Substitutions in a minibinder against receptor-type tyrosine-protein phosphatase beta

The binder covered a sheet of strands and an adjoining loop on a fibronectin type-III domain of human receptor-type tyrosine-protein phosphatase beta. This surface combines threonines, a valine and an exposed phenylalanine with several charged side chains.

Target sequence: VPSSVSGVTVNNSGRNDYLSVSWLLAPGDVDNYEVTLSHDGKVVQSLVIAKSVRECSFSSLTPGRLYTVTITTRSGKYENHSFSQERT

Starting minibinder, 90 residues: QFLVDIEFDRKAQRQDPRRFAAIRREYDGKEFRGNRIRFPPAPSKDRIRIRITLEANSERHAKISALVFSVMRFGLSPQGKLRTEARRLN

This is the structural model for those sequences.
Amino acid sequence: VPSSVSGVTVNNSGRNDYLSVSWLLAPGDVDNYEVTLSHDGKVVQSLVIAKSVRECSFSSLTPGRLYTVTITTRSGKYENHSFSQERT
Amino acid sequence: QFLVDIEFDRKAQRQDPRRFAAIRREYDGKEFRGNRIRFPPAPSKDRIRIRITLEANSERHAKISALVFSVMRFGLSPQGKLRTEARRLN
Repeated sequence: VPSSVSGVTVNNSGRNDYLSVSWLLAPGDVDNYEVTLSHDGKVVQSLVIAKSVRECSFSSLTPGRLYTVTITTRSGKYENHSFSQERT
Repeated sequence: QFLVDIEFDRKAQRQDPRRFAAIRREYDGKEFRGNRIRFPPAPSKDRIRIRITLEANSERHAKISALVFSVMRFGLSPQGKLRTEARRLN
């Protein structure tokens, strides 16, 4: 089972329609990351991110919403998850 | 529509067991924010089981949505042995 990522930072950069996400790479063999943006428990966007990349962003978000960012670390058929929240 | 079954590792939970019992009592059989919530019997005493029926665009999104909901609304920890299964409902 892969380790989840650590050091997750979510930042709106002073904007009400944008979130920037960064993390520290998970140790061990990682196939990729999936970064999922959710509101009220429903996925609104997701991105599959290469194993060497430690950041991504989301734009065109609804202002004033509390979003949950889920980073899923994948290795083979195993997954682990990290969660963070930020308001736009 | 999807039905998602999640089994959490009981030993990985950090919250007061009485808080989870209260959540189970309050929410079993209820619908909240488009999620229909059930707490079926766990397969063993080392597991916590939740079943969520929800709308999603895919099985993968359904699994993540149900997991996020369970973690954020109920404080369930996904650490340890986590199992998630989803199926489409007709």

All structures and binding outcomes here were predicted by a model, and none was measured.

At the start, the binder's second helix supplied most of the interface. Its L67, V68, V71 and M72, along with loop residue P78, gathered around target F83. Binder H61 and I64 rested against target V43, while binder R60 and R33 formed salt bridges with target E34 and D40, respectively. Each candidate was made from the best design so far, called the parent sequence, and compared with it.

With S65E, predicted affinity rose slightly. The serine, in the second helix, had hydrogen bonded to the backbone of target G41 and V43. Glutamate kept the V43 bond, lay against K42 and V43, and formed a salt bridge with K42, which may explain the small gain. The substitution was carried forward.

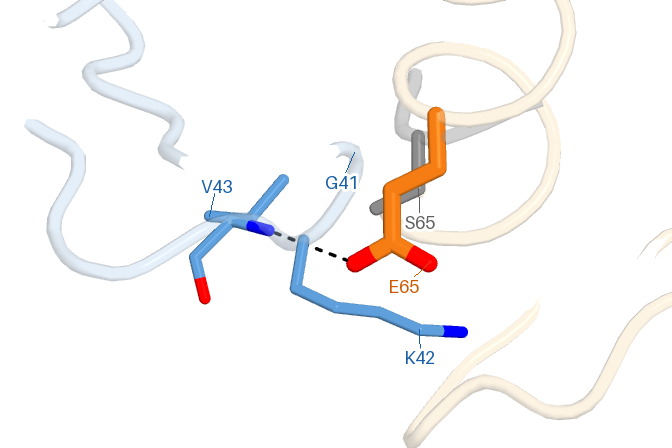
S65E beside target G41, K42 and V43, with the old side chain gray, the new one orange and target residues blue. Only one of the repeated predictions is pictured each time, with dashes for its possible hydrogen bonds; the text counts only contacts that most of the models share.

K63R, in the same helix, left predicted affinity about where it was. The lysine had no steady partner, whereas arginine reached target E79. An exposed salt bridge often barely repays the cost of displacing water, which could apply here. The parent sequence stayed.

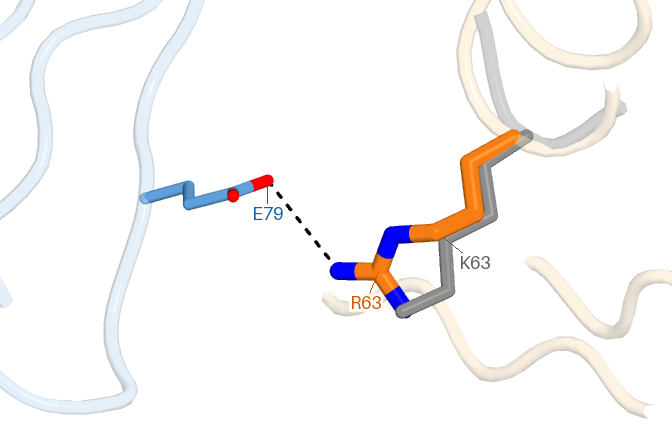
K63R with target E79.

The R33T candidate was expected to bind about as well as the parent sequence and was set aside. Threonine in this binder loop gave up the salt bridge to target D40, so that pairing appeared dispensable when the rest of the interface was largely intact.

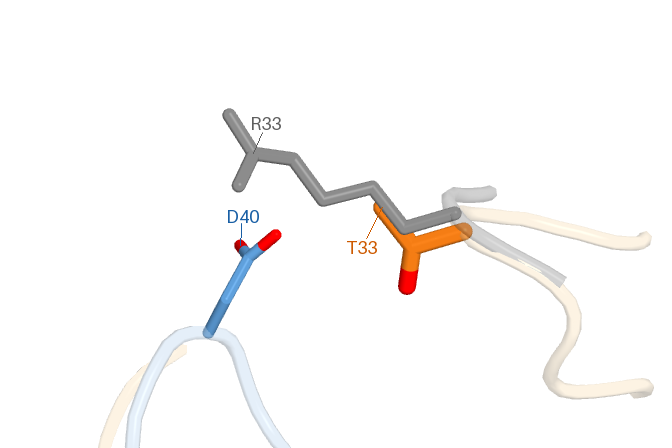
R33T with target D40.

R24L/T84K was predicted to bind more tightly and became the parent sequence. Position 24, in the binder's first helix, had no lasting target contact before or after. On the fifth strand, lysine replaced an unengaged threonine, pairing with target E79 and hydrogen bonding to target H81. Those contacts offered a tempting explanation, but this candidate could not separate the two substitutions.

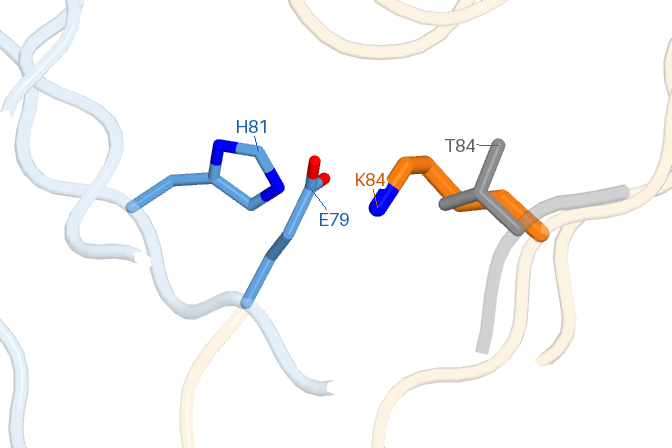
T84K with target E79 and H81.

I23R made no real difference to modelled binding and was dropped. Neither isoleucine nor arginine engaged the target from this first-helix position, consistent with its tolerating such different chemistry.

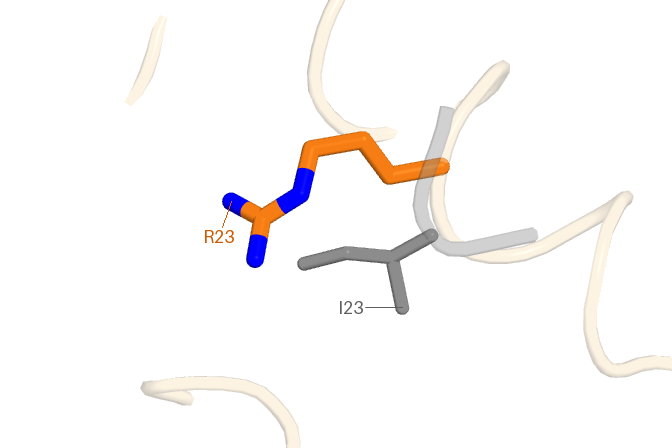
I23R, with no target residue near enough to draw.

V68A was predicted to bind more weakly, so the parent sequence kept valine. That side chain had touched target T68 and F83, while alanine reached only F83. Nearby, binder E65 lost its salt bridge to target K42 and its bond to the V43 backbone, bonding to target S38 instead. The cost may therefore have included disturbing a neighbor one helical turn away.

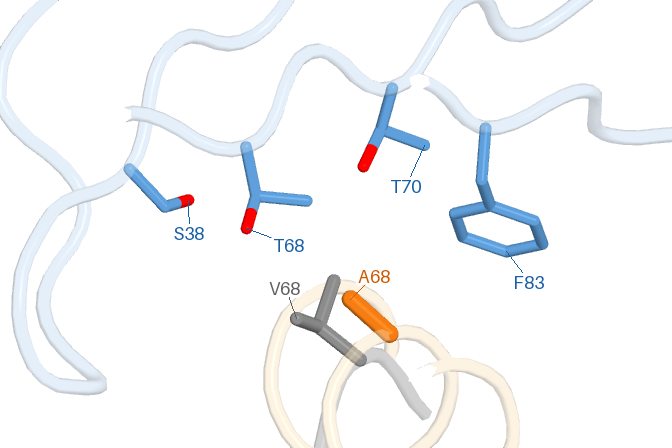
V68A with target S38, T68, T70 and F83.

After K84N, predicted affinity was essentially unchanged, and lysine was retained. Asparagine lost the links to target E79 and H81, while binder Q79 gained a hydrogen bond to the H81 backbone. Either that bond compensated, or the lysine's contacts had contributed less to the earlier gain than they seemed to.

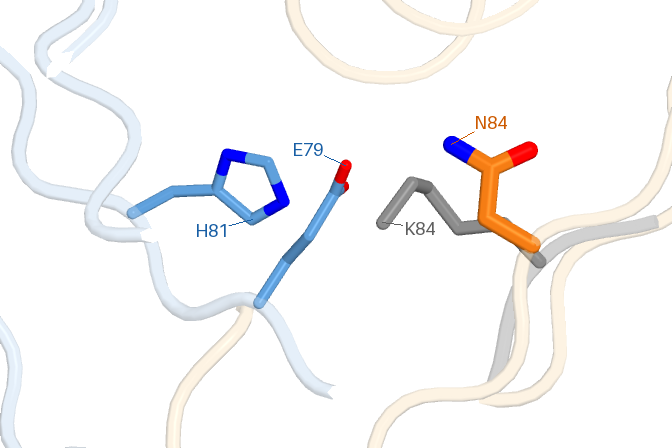
K84N with target E79 and H81.

E65Y/V68Y was far less likely to bind, by the model, and was discarded. The glutamate had fitted against target G41, K42 and V43, and the valine against target T68 and F83. With both tyrosines, the binder could not be placed reliably. Two large rings may have crowded the helix off the sheet, though neither could be blamed individually.

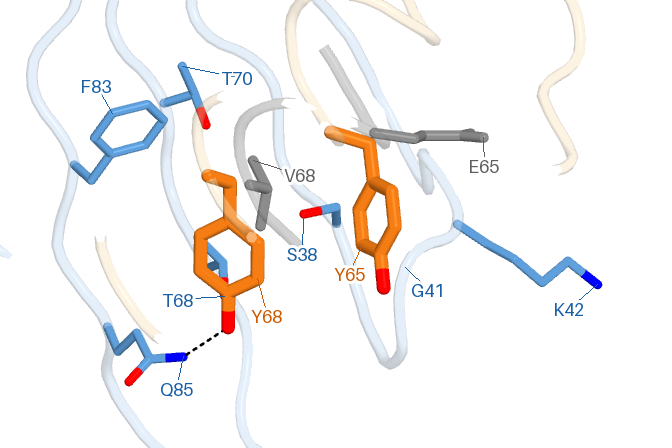
E65Y/V68Y with target residues including G41, K42, T68 and F83.

Predicted affinity fell with M72D, which was not kept. Methionine had leaned on target F83 from the second helix, whereas aspartate hydrogen bonded to target T68 and the G41 backbone. Binder R73 also gained a salt bridge to target D40. These polar contacts apparently did not offset losing nonpolar packing and bringing a charge into the interface.

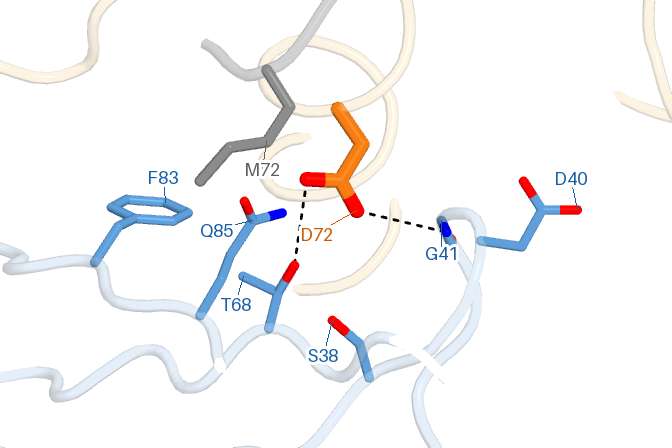
M72D with target residues including D40, G41, T68 and F83.

E55K was expected to be neither a stronger nor a weaker binder, and the parent sequence stood. This loop position bonded to target K42 through its own backbone, so reversing the side chain's charge could leave the bond intact, as it did here.

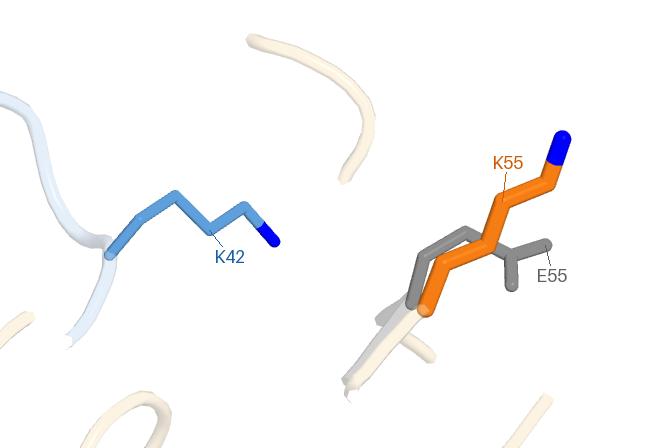
E55K with target K42.

S58A/E65A was expected to be a stronger binder, and both substitutions were carried forward. Loop position 58 had no steady target contact in either form. Alanine at 65 only grazed target G41 and V43, giving up the K42 salt bridge, and binder E55 lost its bond to K42 as well. Meanwhile, binder R33, H61 and I64 gained packing against target D40, S46 and T70, respectively. A smaller side chain may have let the helix settle better, although S58A could also have contributed.

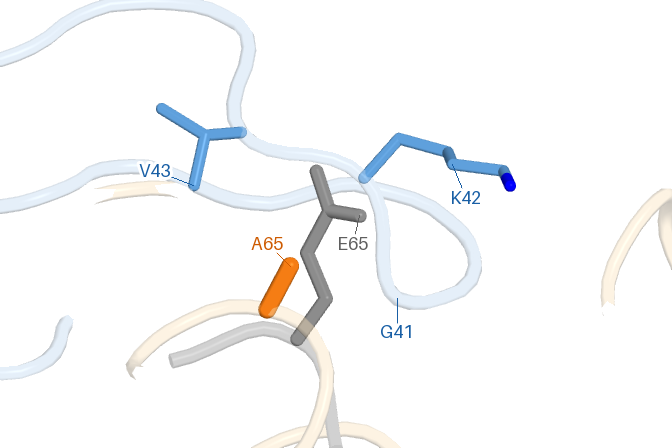
E65A with target G41, K42 and V43.

V68A, tried again on this parent sequence, was predicted to bind more tightly and was kept. Alanine again held target F83 and let go of target T68. This time binder A65 settled against target G41, binder F69 met target D40, and binder N35 bonded to the D40 backbone, although binder M72 left T68 and F83. With no glutamate at 65 to disturb, trimming the valine plausibly let the binder shift toward the target loop.

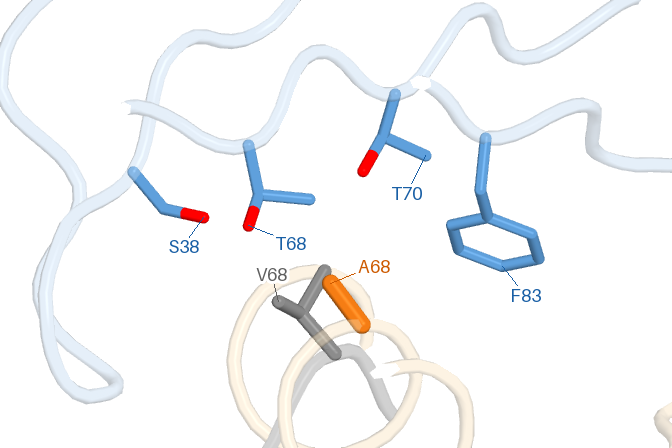
V68A in the alanine-65 background, with target S38, T68, T70 and F83.

H61E lowered predicted affinity and was rejected. The histidine, in the second helix, had hydrogen bonded to target E34 and touched target V43. Glutamate kept only the V43 contact, and binder R60 stopped packing against E34. Placing one acid beside another probably made this region less favorable.

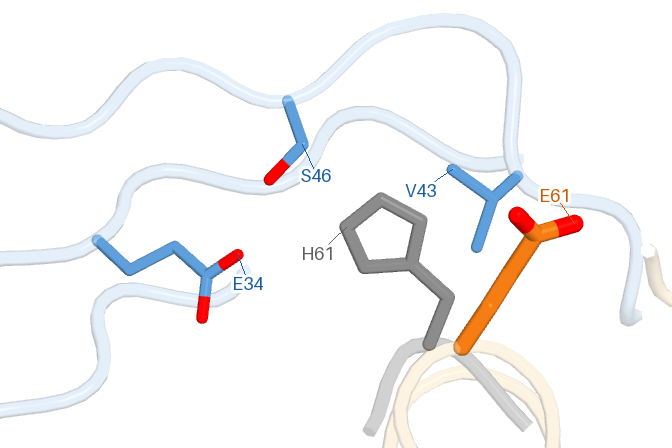
H61E with target E34, V43 and S46.

The P78F candidate was predicted to bind far more weakly and was not adopted. Proline had sat against target F83, but phenylalanine left no trustworthy arrangement of the complex. The binder loop may have needed proline's rigidity or lacked room for a larger ring.

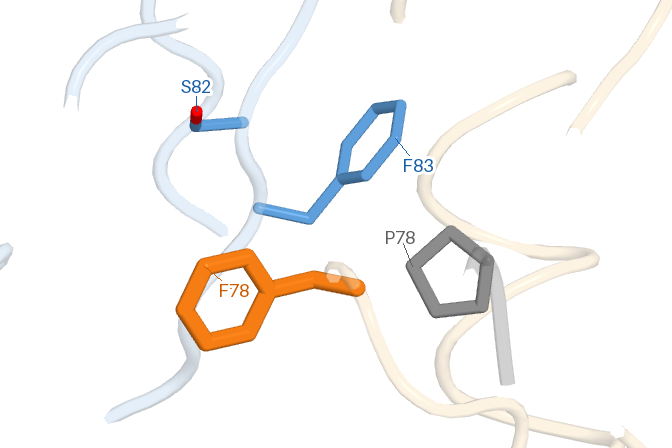
P78F with target S82 and F83, the old binder laid onto the new pose.

With R33G/H61A, predicted affinity fell sharply, and the parent sequence was unchanged. The pair removed the side chains that met target D40, E34 and V43, and the model found no convincing placement. The earlier tolerance of R33T hinted that losing histidine mattered more, but glycine is more flexible than threonine and the background had changed, so the cause remained unresolved.

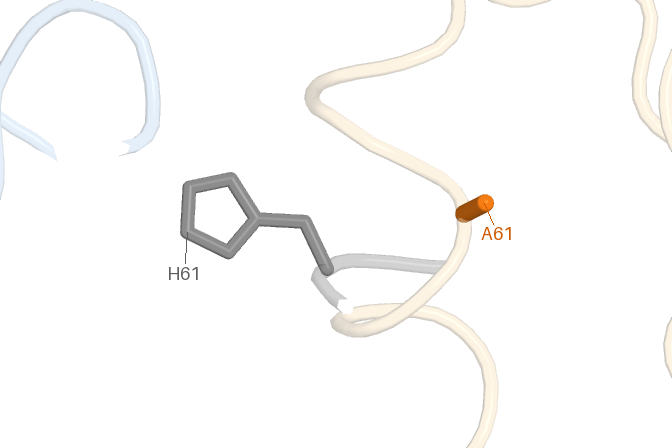
H61A, with the old binder laid onto the new pose and no target residue near enough to draw.

L67F was expected to be a much weaker binder and was left out. Leucine had nestled against target H81 and F83 from the second helix, whereas with phenylalanine the binder's position became uncertain. Both side chains are hydrophobic, so size or shape was the likely problem.

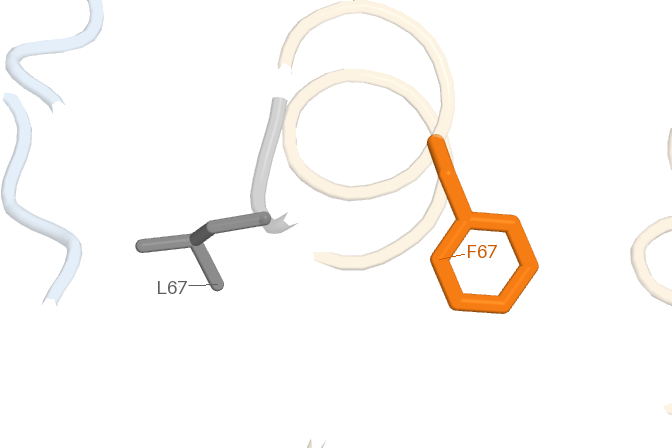
L67F, with the old binder overlaid on the new pose and no target residue close enough to show.

The best design carried R24L/S58A/S65A/V68A/T84K relative to the start. It was predicted to bind far more tightly than the starting design, with moderate confidence in the modelled interface.

Final sequence: QFLVDIEFDRKAQRQDPRRFAAILREYDGKEFRGNRIRFPPAPSKDRIRIRITLEANAERHAKIAALAFSVMRFGLSPQGKLRKEARRLN

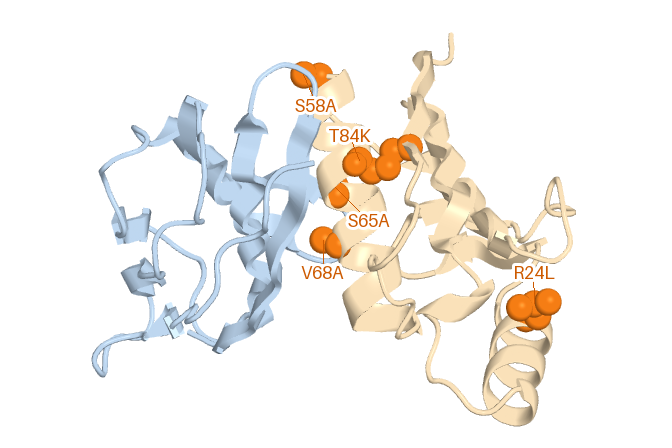
The final complex, with the target pale blue, the binder pale orange and side chains that differ from the start as orange spheres.

Overall, the predictions favored a compact nonpolar surface around target F83, supplied by binder L67, A68, V71 and P78, with I64 against target T36 and T70. They preferred methionine to aspartate at binder position 72. Small side chains suited 65 and 68, but alanine at 68 helped only after S58A/E65A was in place.

Near target E34, the predictions favored the hydrogen-bonding histidine at binder position 61 over an acid, with binder R60 providing an opposite charge, though R60 was never varied. Binder R33, N35 and F69 met the target's D40 loop, and binder K84 reached target E79 and H81, yet individual salt bridges to D40 or E79 mattered little. By the model, the things to avoid were acids at binder positions 61 or 72, phenylalanine at 67 or 78, paired tyrosines at 65 and 68, and stripping the side chains from 33 and 61 together.